Substitutions in an antibody Fv against a Hymenobacter outer membrane protein

The target is an outer membrane protein from Hymenobacter, or possibly one domain of it: MAEVLALLRQNPQLRLAVQGHTDNVGTAARNQQLSDDRASAVVTELTQAGIAAGRLQTAGFGQTKPLADNSTEEGRAKNRRVELVKL

The starting Fv, numbered sequentially along each chain: VH: QVQLQESGPGLVKPSETLSVTCTVSGGSISSVLVDWGWIRQPPGKGLEWIGSIEPLGSTDYNPSLKSRVTISVDTSKNQFSLKLSSVTAADTAVYYCAREVPTFDKESLRLRNSYIDHWGQGTLVTVSS VL: DIQMTQSPSTLSASVGDSVTITCRASQSIDNYLAWYQQKPGKAPKLLIYKASTLESGVPSRFSGSGSGTEFTLTISSLQPDDFATYYCQQYYDVPYTFGQGTKLEIK

Here is the predicted structure of the unmutated complex.
Amino acid sequence: MAEVLALLRQNPQLRLAVQGHTDNVGTAARNQQLSDDRASAVVTELTQAGIAAGRLQTAGFGQTKPLADNSTEEGRAKNRRVELVKL
Amino acid sequence: QVQLQESGPGLVKPSETLSVTCTVSGGSISSVLVDWGWIRQPPGKGLEWIGSIEPLGSTDYNPSLKSRVTISVDTSKNQFSLKLSSVTAADTAVYYCAREVPTFDKESLRLRNSYIDHWGQGTLVTVSS
Amino acid sequence: DIQMTQSPSTLSASVGDSVTITCRASQSIDNYLAWYQQKPGKAPKLLIYKASTLESGVPSRFSGSGSGTEFTLTISSLQPDDFATYYCQQYYDVPYTFGQGTKLEIK
Repeated sequence: MAEVLALLRQNPQLRLAVQGHTDNVGTAARNQQLSDDRASAVVTELTQAGIAAGRLQTAGFGQTKPLADNSTEEGRAKNRRVELVKL
Repeated sequence: QVQLQESGPGLVKPSETLSVTCTVSGGSISSVLVDWGWIRQPPGKGLEWIGSIEPLGSTDYNPSLKSRVTISVDTSKNQFSLKLSSVTAADTAVYYCAREVPTFDKESLRLRNSYIDHWGQGTLVTVSS
Repeated sequence: DIQMTQSPSTLSASVGDSVTITCRASQSIDNYLAWYQQKPGKAPKLLIYKASTLESGVPSRFSGSGSGTEFTLTISSLQPDDFATYYCQQYYDVPYTFGQGTKLEIK
């Protein structure tokens, strides 16, 4: 988290979409909520550290955007992530 | 400051189930940004990652132990637990609980891949008749 | 599984020396490597994550470098408190794996 905060402080015009993702274990609805919660938790930590809320957007994608094969444990671990997208 | 403390029986008979509980204080076990892990160290030997659990119950287990390992969370007690079935003398080790935190990668702009930022004190579990 | 090989297994040095410990991965792990210090009877302690990022509160005489398959931990101007066993760990893929350890002993 300190590295994300440093990036935002060093680049005052930078705006980010914070995007949560899951593996495919569990229901799509549970995974959507989990991904929303992960994105919100990141934004909350950043705003509590002084980043203006208007610089950050949140989205959860649940299990719908895998980076790796969900049939393997390694792939599932890679899919459980938060991505930061430049706006 | 988060603190982790292992507890459980220090002696387990062969073929039985080893059980260790980690109590988390100074933080919530339900934090969606962290995972909770177990590592062991046989006396005088190196470290072996056993597995991890995320707050909503998804687990990763070391394939070498996967058939015998269960990691679970009790949010009401702010605890997580390790069970290792069918133990032998080879399972004698110090068992550590751990907090695992994600790494930010500036190039991909991702938070994933977790390292251990905090360890419990460890508890020795001996497997003996 | 990704194998982590540390060298040397044991290193003898004097207070004030500089030492280097090497960790090699059996495949590329990018920079997903951590270093831990462990003293006898104690839990490991995080020193460095992401190959070269110093954990808060760790003295600046500790430094890490490397990426891909080869990594180093350097301790400059050794202090008495630095004599311990050091472990590298990859966290690129599960199962996460540790090196066998390097014991740093007082000469």

All structures and effects on binding described here come from computational prediction, not from experiment.

The first mutant is VH Leu33Gln/VL Asp93Ala. Leu33 rests against target Ala41 and Val42, and Asp93 pairs with target Lys78. Against the starting design, it loses on predicted affinity. No reliable pose emerges, plausibly because a hydrophobic contact and a salt bridge are given up together.

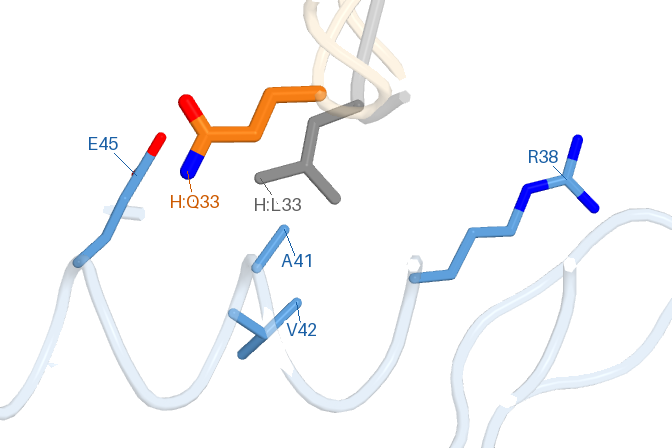
VH Leu33Gln, overlaid on the earlier pose near target Arg38, Ala41, Val42 and Glu45, with the old side chain gray, the new one orange and target residues blue. Dashes in these pictures mark polar contacts in a single prediction; the description keeps to bonds found in a majority of the models.

In VH Glu54Gln/Leu109Val/Leu111Phe with VL Asp93Leu, Glu54 and Asp93 give up the charges that pair with target Arg38 and Lys78. The two CDR-H3 leucines hydrogen-bond, backbone to backbone, with target strand residues Leu84 and Val82. This mutant is predicted to bind less tightly than the start. Its placement is uncertain, and both lost charges and altered packing could contribute.

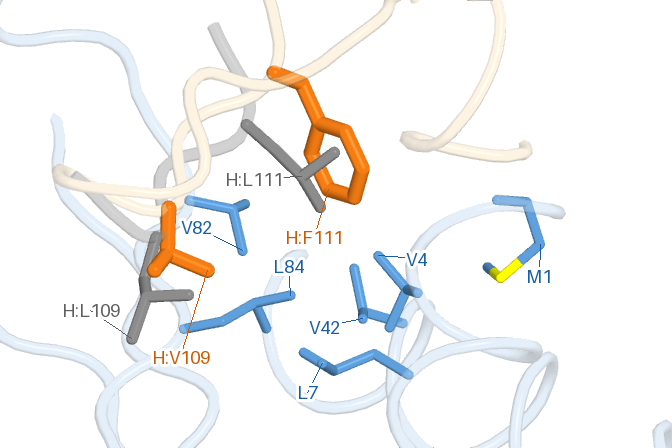
VH Leu111Phe and Leu109Val near target Val4, Val42, Val82 and Leu84.

VH Arg112Lys/VL Tyr92Ala replaces an arginine lying against target Lys78 and Arg81, and a tyrosine without stable contacts. The change is predicted to be about neutral for binding. Lys112 only grazes target Arg80 and Arg81, and Ala92 makes no lasting contact, suggesting that neither original side chain is essential.

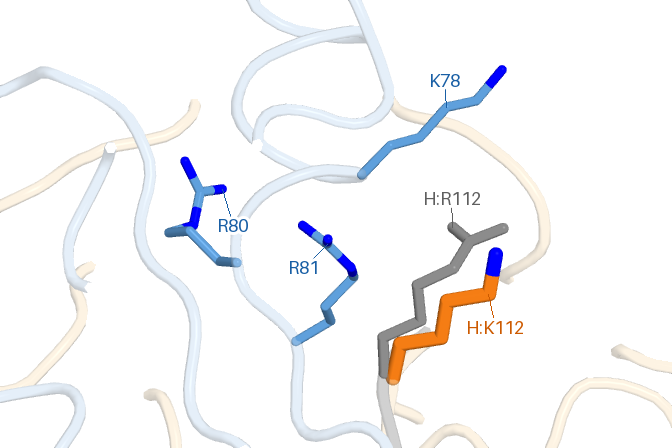
VH Arg112Lys beside target Lys78, Arg80 and Arg81.

Next is VH Asp35Glu/VL Tyr92Gln, at two positions that do not consistently reach the target. It helps predicted binding and becomes the best design so far. Glu35, in CDR-H1, forms a salt bridge with target Arg80, while Gln92 has no stable contact. The extra methylene probably brings the carboxylate within reach, though the substitutions are not tested separately.

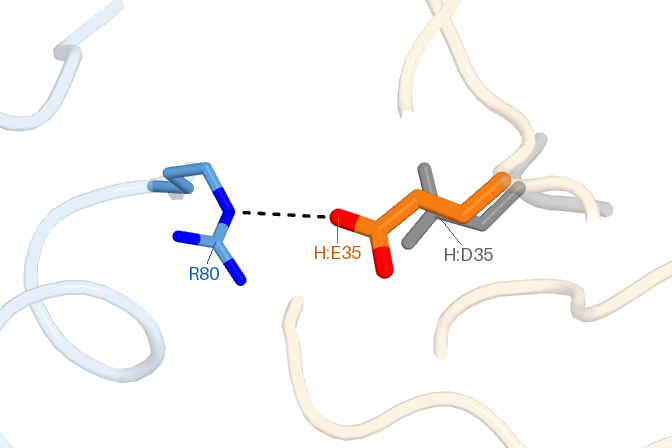
VH Asp35Glu with target Arg80.

VH Glu54Arg/Leu109Thr alters the CDR-H2 partner of target Arg38 and the leucine against target Leu84. Computed affinity falls sharply relative to the best design so far. The model finds no dependable pose. Arg54 would face a like charge, and threonine offers less hydrophobic surface than leucine.

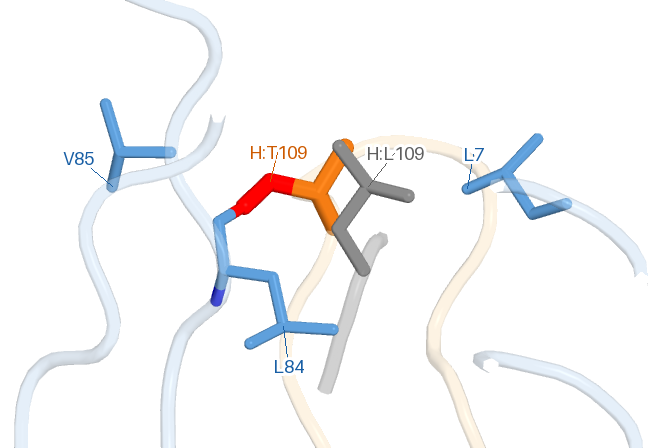
VH Leu109Thr near target Leu7, Leu84 and Val85.

VH Ser58Tyr/Leu111Phe replaces a serine hydrogen-bonded to target Asp23 and the leucine on target Val82. Its modelled binding is much weaker than that of the best design so far. The complex cannot be placed with confidence; either aromatic ring may be too bulky for its site.

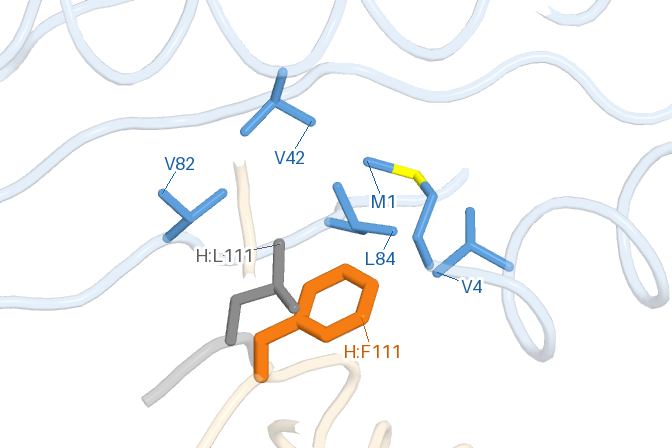
VH Leu111Phe near target Val4, Val42, Val82 and Leu84.

VH Phe104Leu/Leu109Lys changes two CDR-H3 residues that contact target Leu84, with Phe104 also covering target Glu3, Val4 and Leu7. Against the best design so far, it loses heavily on predicted affinity. No clear pose results. A smaller side chain and a new charge probably both suit this largely nonpolar patch poorly.

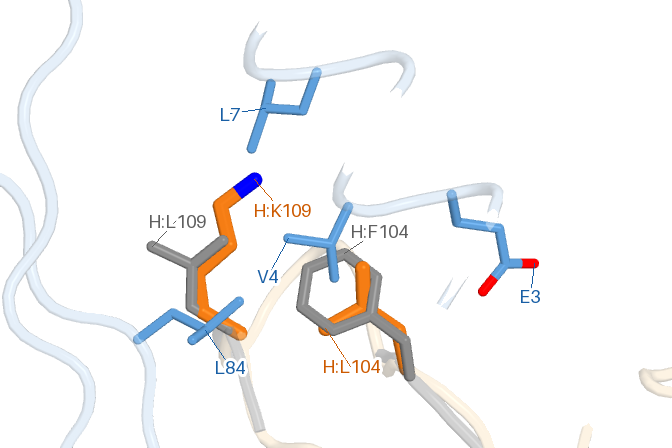
VH Phe104Leu and Leu109Lys near target Glu3, Val4, Leu7 and Leu84.

VH Thr59Ile/Phe104Tyr adds a hydroxyl to the same ring and replaces a threonine that just brushes target Glu73. It is expected to leave the binder holding the target far less tightly. The binding geometry is unresolved. The patch may not accommodate a hydroxyl, but Ile59 could also be responsible.

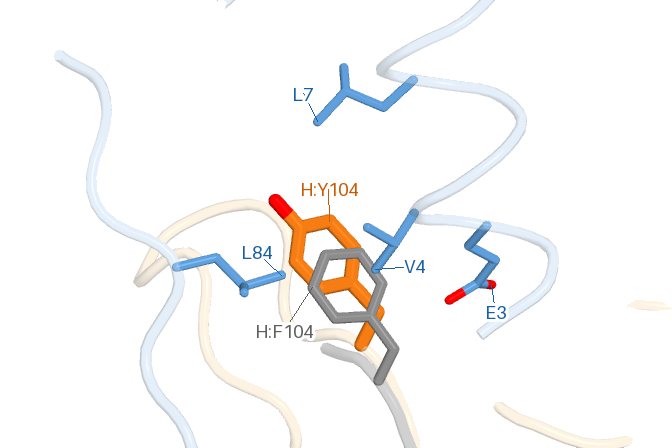
VH Phe104Tyr near target Glu3, Val4, Leu7 and Leu84.

VH Phe104Lys/Arg112Glu puts a charge in place of that ring and reverses the charge lying against target Arg81. The change is predicted to hurt binding badly, and it yields no trustworthy pose. Glutamate might be expected to suit Arg81, so lysine on the nonpolar patch is the likelier cause.

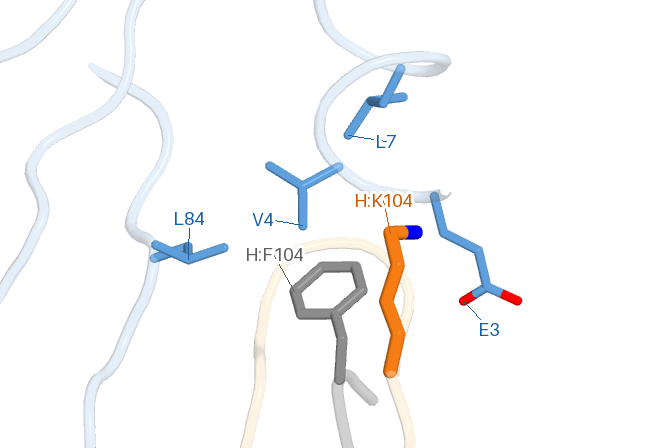
VH Phe104Lys near target Glu3, Val4, Leu7 and Leu84.

Next, VH Leu56Val/Phe104Arg again replaces the ring and shortens a CDR-H2 leucine that touches target Leu34 and bonds through its backbone to target Arg30. It greatly weakens predicted binding. The pose is again uncertain; burying arginine among aliphatic side chains would probably be costly.

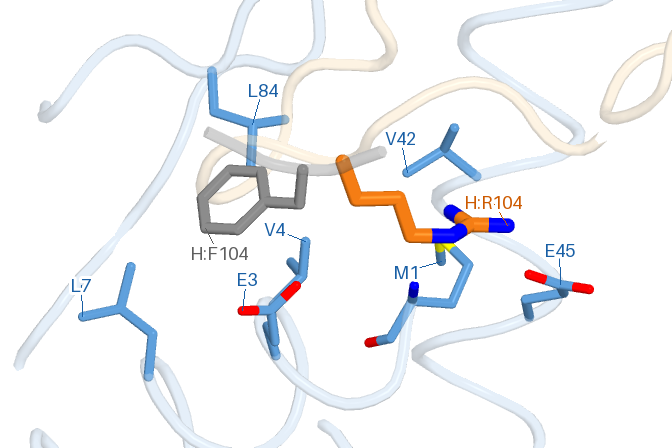
VH Phe104Arg, overlaid on the earlier pose near target Glu3, Val4, Leu7 and Leu84.

VH Arg112Ser/VL Val94Leu changes the arginine against target Arg81 and a CDR-L3 valine on target Glu73, Glu74 and Ala77. Computed affinity rises greatly, making this the best design so far. Ser112 only skims target Arg80 and Arg81, Leu94 rests on target Ala77, and VH Arg110 shifts its packing from target Glu83 to Arg81. Removing a positive charge from a basic surface may help, which would also explain why lysine brought no gain, but Leu94 may contribute too.

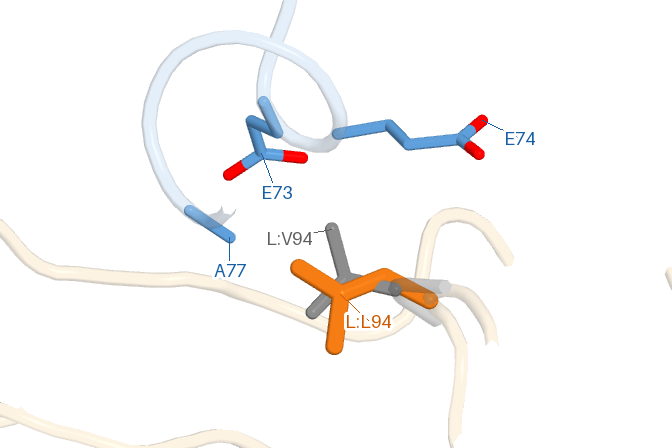
VL Val94Leu beside target Glu73, Glu74 and Ala77.

VH Leu56Asn/Phe104Ile/Leu111Ile with VL Asp93Val alters the contacts with target Leu34, the Leu7 patch, Val82 and Lys78, respectively. Its modelled binding is far weaker than that of the best design so far. Ile111 keeps the backbone bond, but Asn56 loses the bond to target Arg30, Val93 loses its salt bridge, and Ile104 no longer reaches target Leu7 or Leu84. This again suggests a need for phenylalanine, without isolating it.

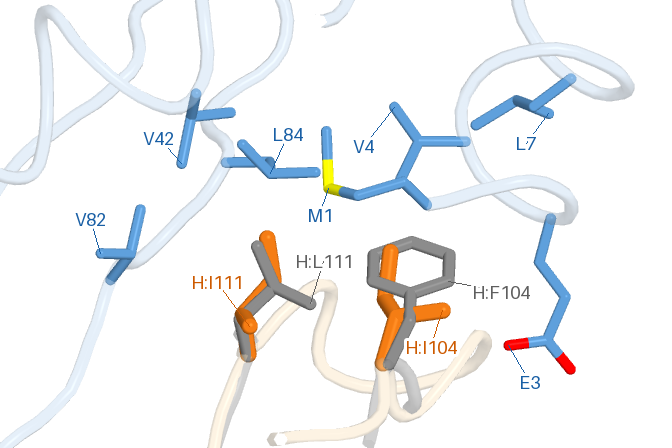
VH Leu111Ile and Phe104Ile near target Val4, Leu7, Val42, Val82 and Leu84.

VH Pro55Tyr/Arg110Tyr replaces a proline with no stable contact and an arginine that lies on target Leu67 and Arg81 and pairs with target Glu83. Against the best design so far, it loses substantially on predicted affinity. Tyr110 retains Leu67 but offers Glu83 a hydrogen bond in place of the salt bridge, a probable cost. Tyr55 finds no partner and may disturb CDR-H2.

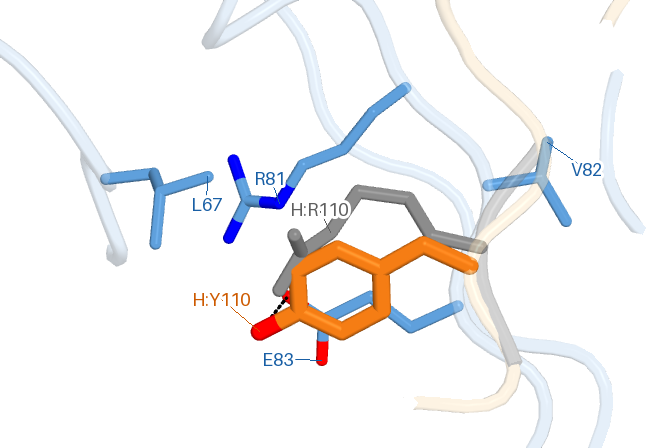
VH Arg110Tyr with target Leu67, Arg81 and Glu83.

VH Arg110Asp/VL Leu94Val reverses the charge facing target Glu83 and restores valine at target Ala77. This mutant is predicted to bind much less tightly. Asp110 sits against Glu83, acid to acid, and loses target Leu67, while Val94 resumes its earlier contacts. The broken salt bridge is a likely cause, though the reversion may add to it.

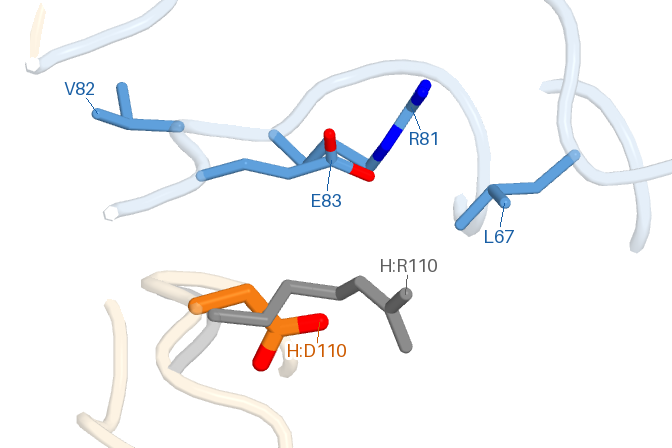
VH Arg110Asp with target Leu67, Arg81 and Glu83.

VH Lys106Arg/Ser108Leu changes two CDR-H3 residues: the lysine grazes target Leu7 and the serine has no stable contact. The change is predicted to help binding and is carried forward. Arg106 lies against Leu7 and hydrogen-bonds to target Gln10, Leu108 brushes target Glu83, and VL Leu94 gains target Glu73. Arginine's longer reach plausibly extends the interface along the helix.

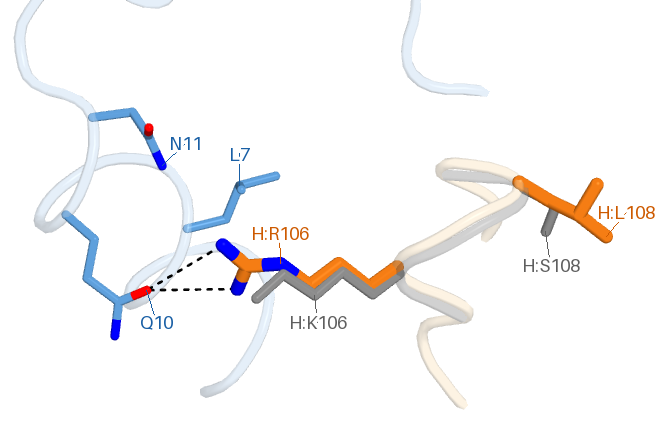
VH Lys106Arg and Ser108Leu near target Leu7, Gln10 and Asn11.

Next is VH Leu56Asp/Ser58Gly/Ser112Tyr/Ser114Leu. Leu56 contacts target Arg30 and Leu34, Ser58 contacts target Asp23, Val25 and Arg80, Ser112 skims target Arg80 and Arg81, and Ser114 has no stable partner. Predicted binding improves, and this becomes the best design so far. Asp56 forms a salt bridge with Arg30, and Tyr112 lies against target Leu67, Lys78 and Arg81, apparently supplying bulk without positive charge. Gly58 and Leu114 make no lasting contacts, but VH Glu54 gains a salt bridge to Arg80 and VH Asn113 a hydrogen bond to Lys78. No single substitution can be credited.

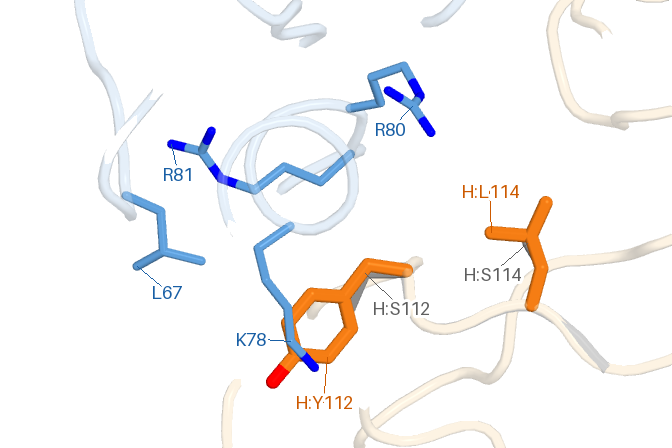
VH Ser112Tyr and Ser114Leu near target Leu67, Lys78, Arg80 and Arg81.

VH Asp60Phe/Asn113Ser with VL Tyr49Gly/Asp93Tyr replaces residues that respectively pair with target Arg80, bond to Lys78, graze Glu3 and touch Glu74. Computed affinity drops steeply relative to the best design so far. Phe60 lies on Arg80 and Tyr93 on target Glu74 and Ala77, while Ser113 and Gly49 lose contact. VH Glu35 also loses its salt bridge, so weaker charge pairing around Arg80 is a likely cause.

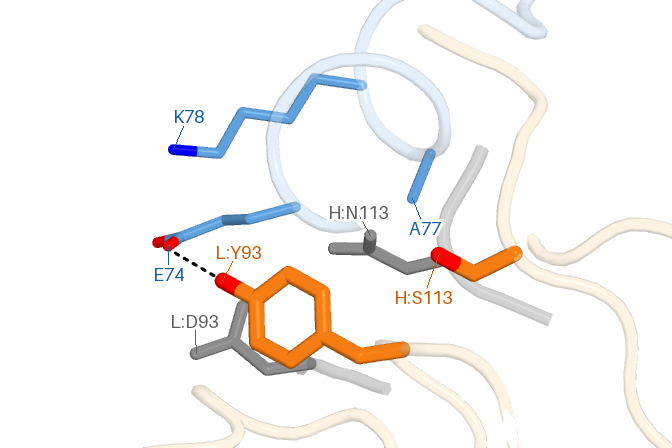
VL Asp93Tyr and VH Asn113Ser near target Glu74, Ala77 and Lys78.

The best design overall carries VH Asp35Glu/Leu56Asp/Ser58Gly/Lys106Arg/Ser108Leu/Arg112Tyr/Ser114Leu and VL Tyr92Gln/Val94Leu. It has a confidently modelled interface and is predicted to bind far better than the start: VH: QVQLQESGPGLVKPSETLSVTCTVSGGSISSVLVEWGWIRQPPGKGLEWIGSIEPDGGTDYNPSLKSRVTISVDTSKNQFSLKLSSVTAADTAVYYCAREVPTFDRELLRLYNLYIDHWGQGTLVTVSS VL: DIQMTQSPSTLSASVGDSVTITCRASQSIDNYLAWYQQKPGKAPKLLIYKASTLESGVPSRFSGSGSGTEFTLTISSLQPDDFATYYCQQYQDLPYTFGQGTKLEIK

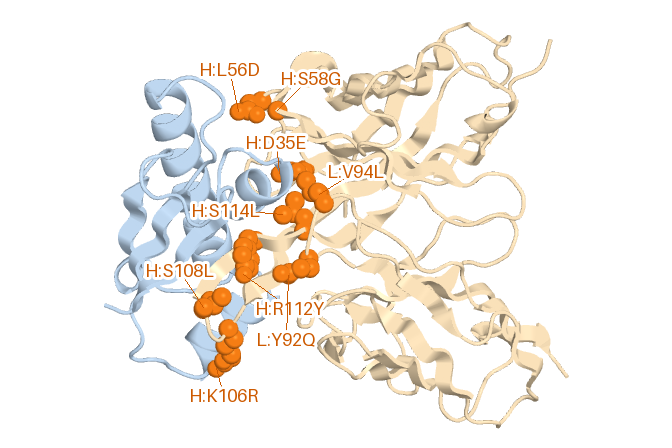
The final complex, with the target pale blue, the binder pale orange and side chains that differ from the start as orange spheres.

The predictions favor a CDR-H3 that pairs with the target strand at Val82 and Leu84 through VH Leu111 and Leu109, with VH Phe104 covering the adjacent Val4 and Leu7. They favor acids at VH 35, 54, 56 and 60 for target Arg30, Arg38 and Arg80, and arginine at VH 110 for target Glu83. Around this core, they favor arginine at VH 106, an uncharged residue at VH 112, and leucine at VH 33 and VL 94.

Because substitutions always come in groups, these preferences are inferences. The changes that accompany predicted losses, and seem best avoided, are replacing VH Phe104, even conservatively, altering the two strand-pairing leucines, removing the charge at VH 110, and stripping the acids that face the target's arginines.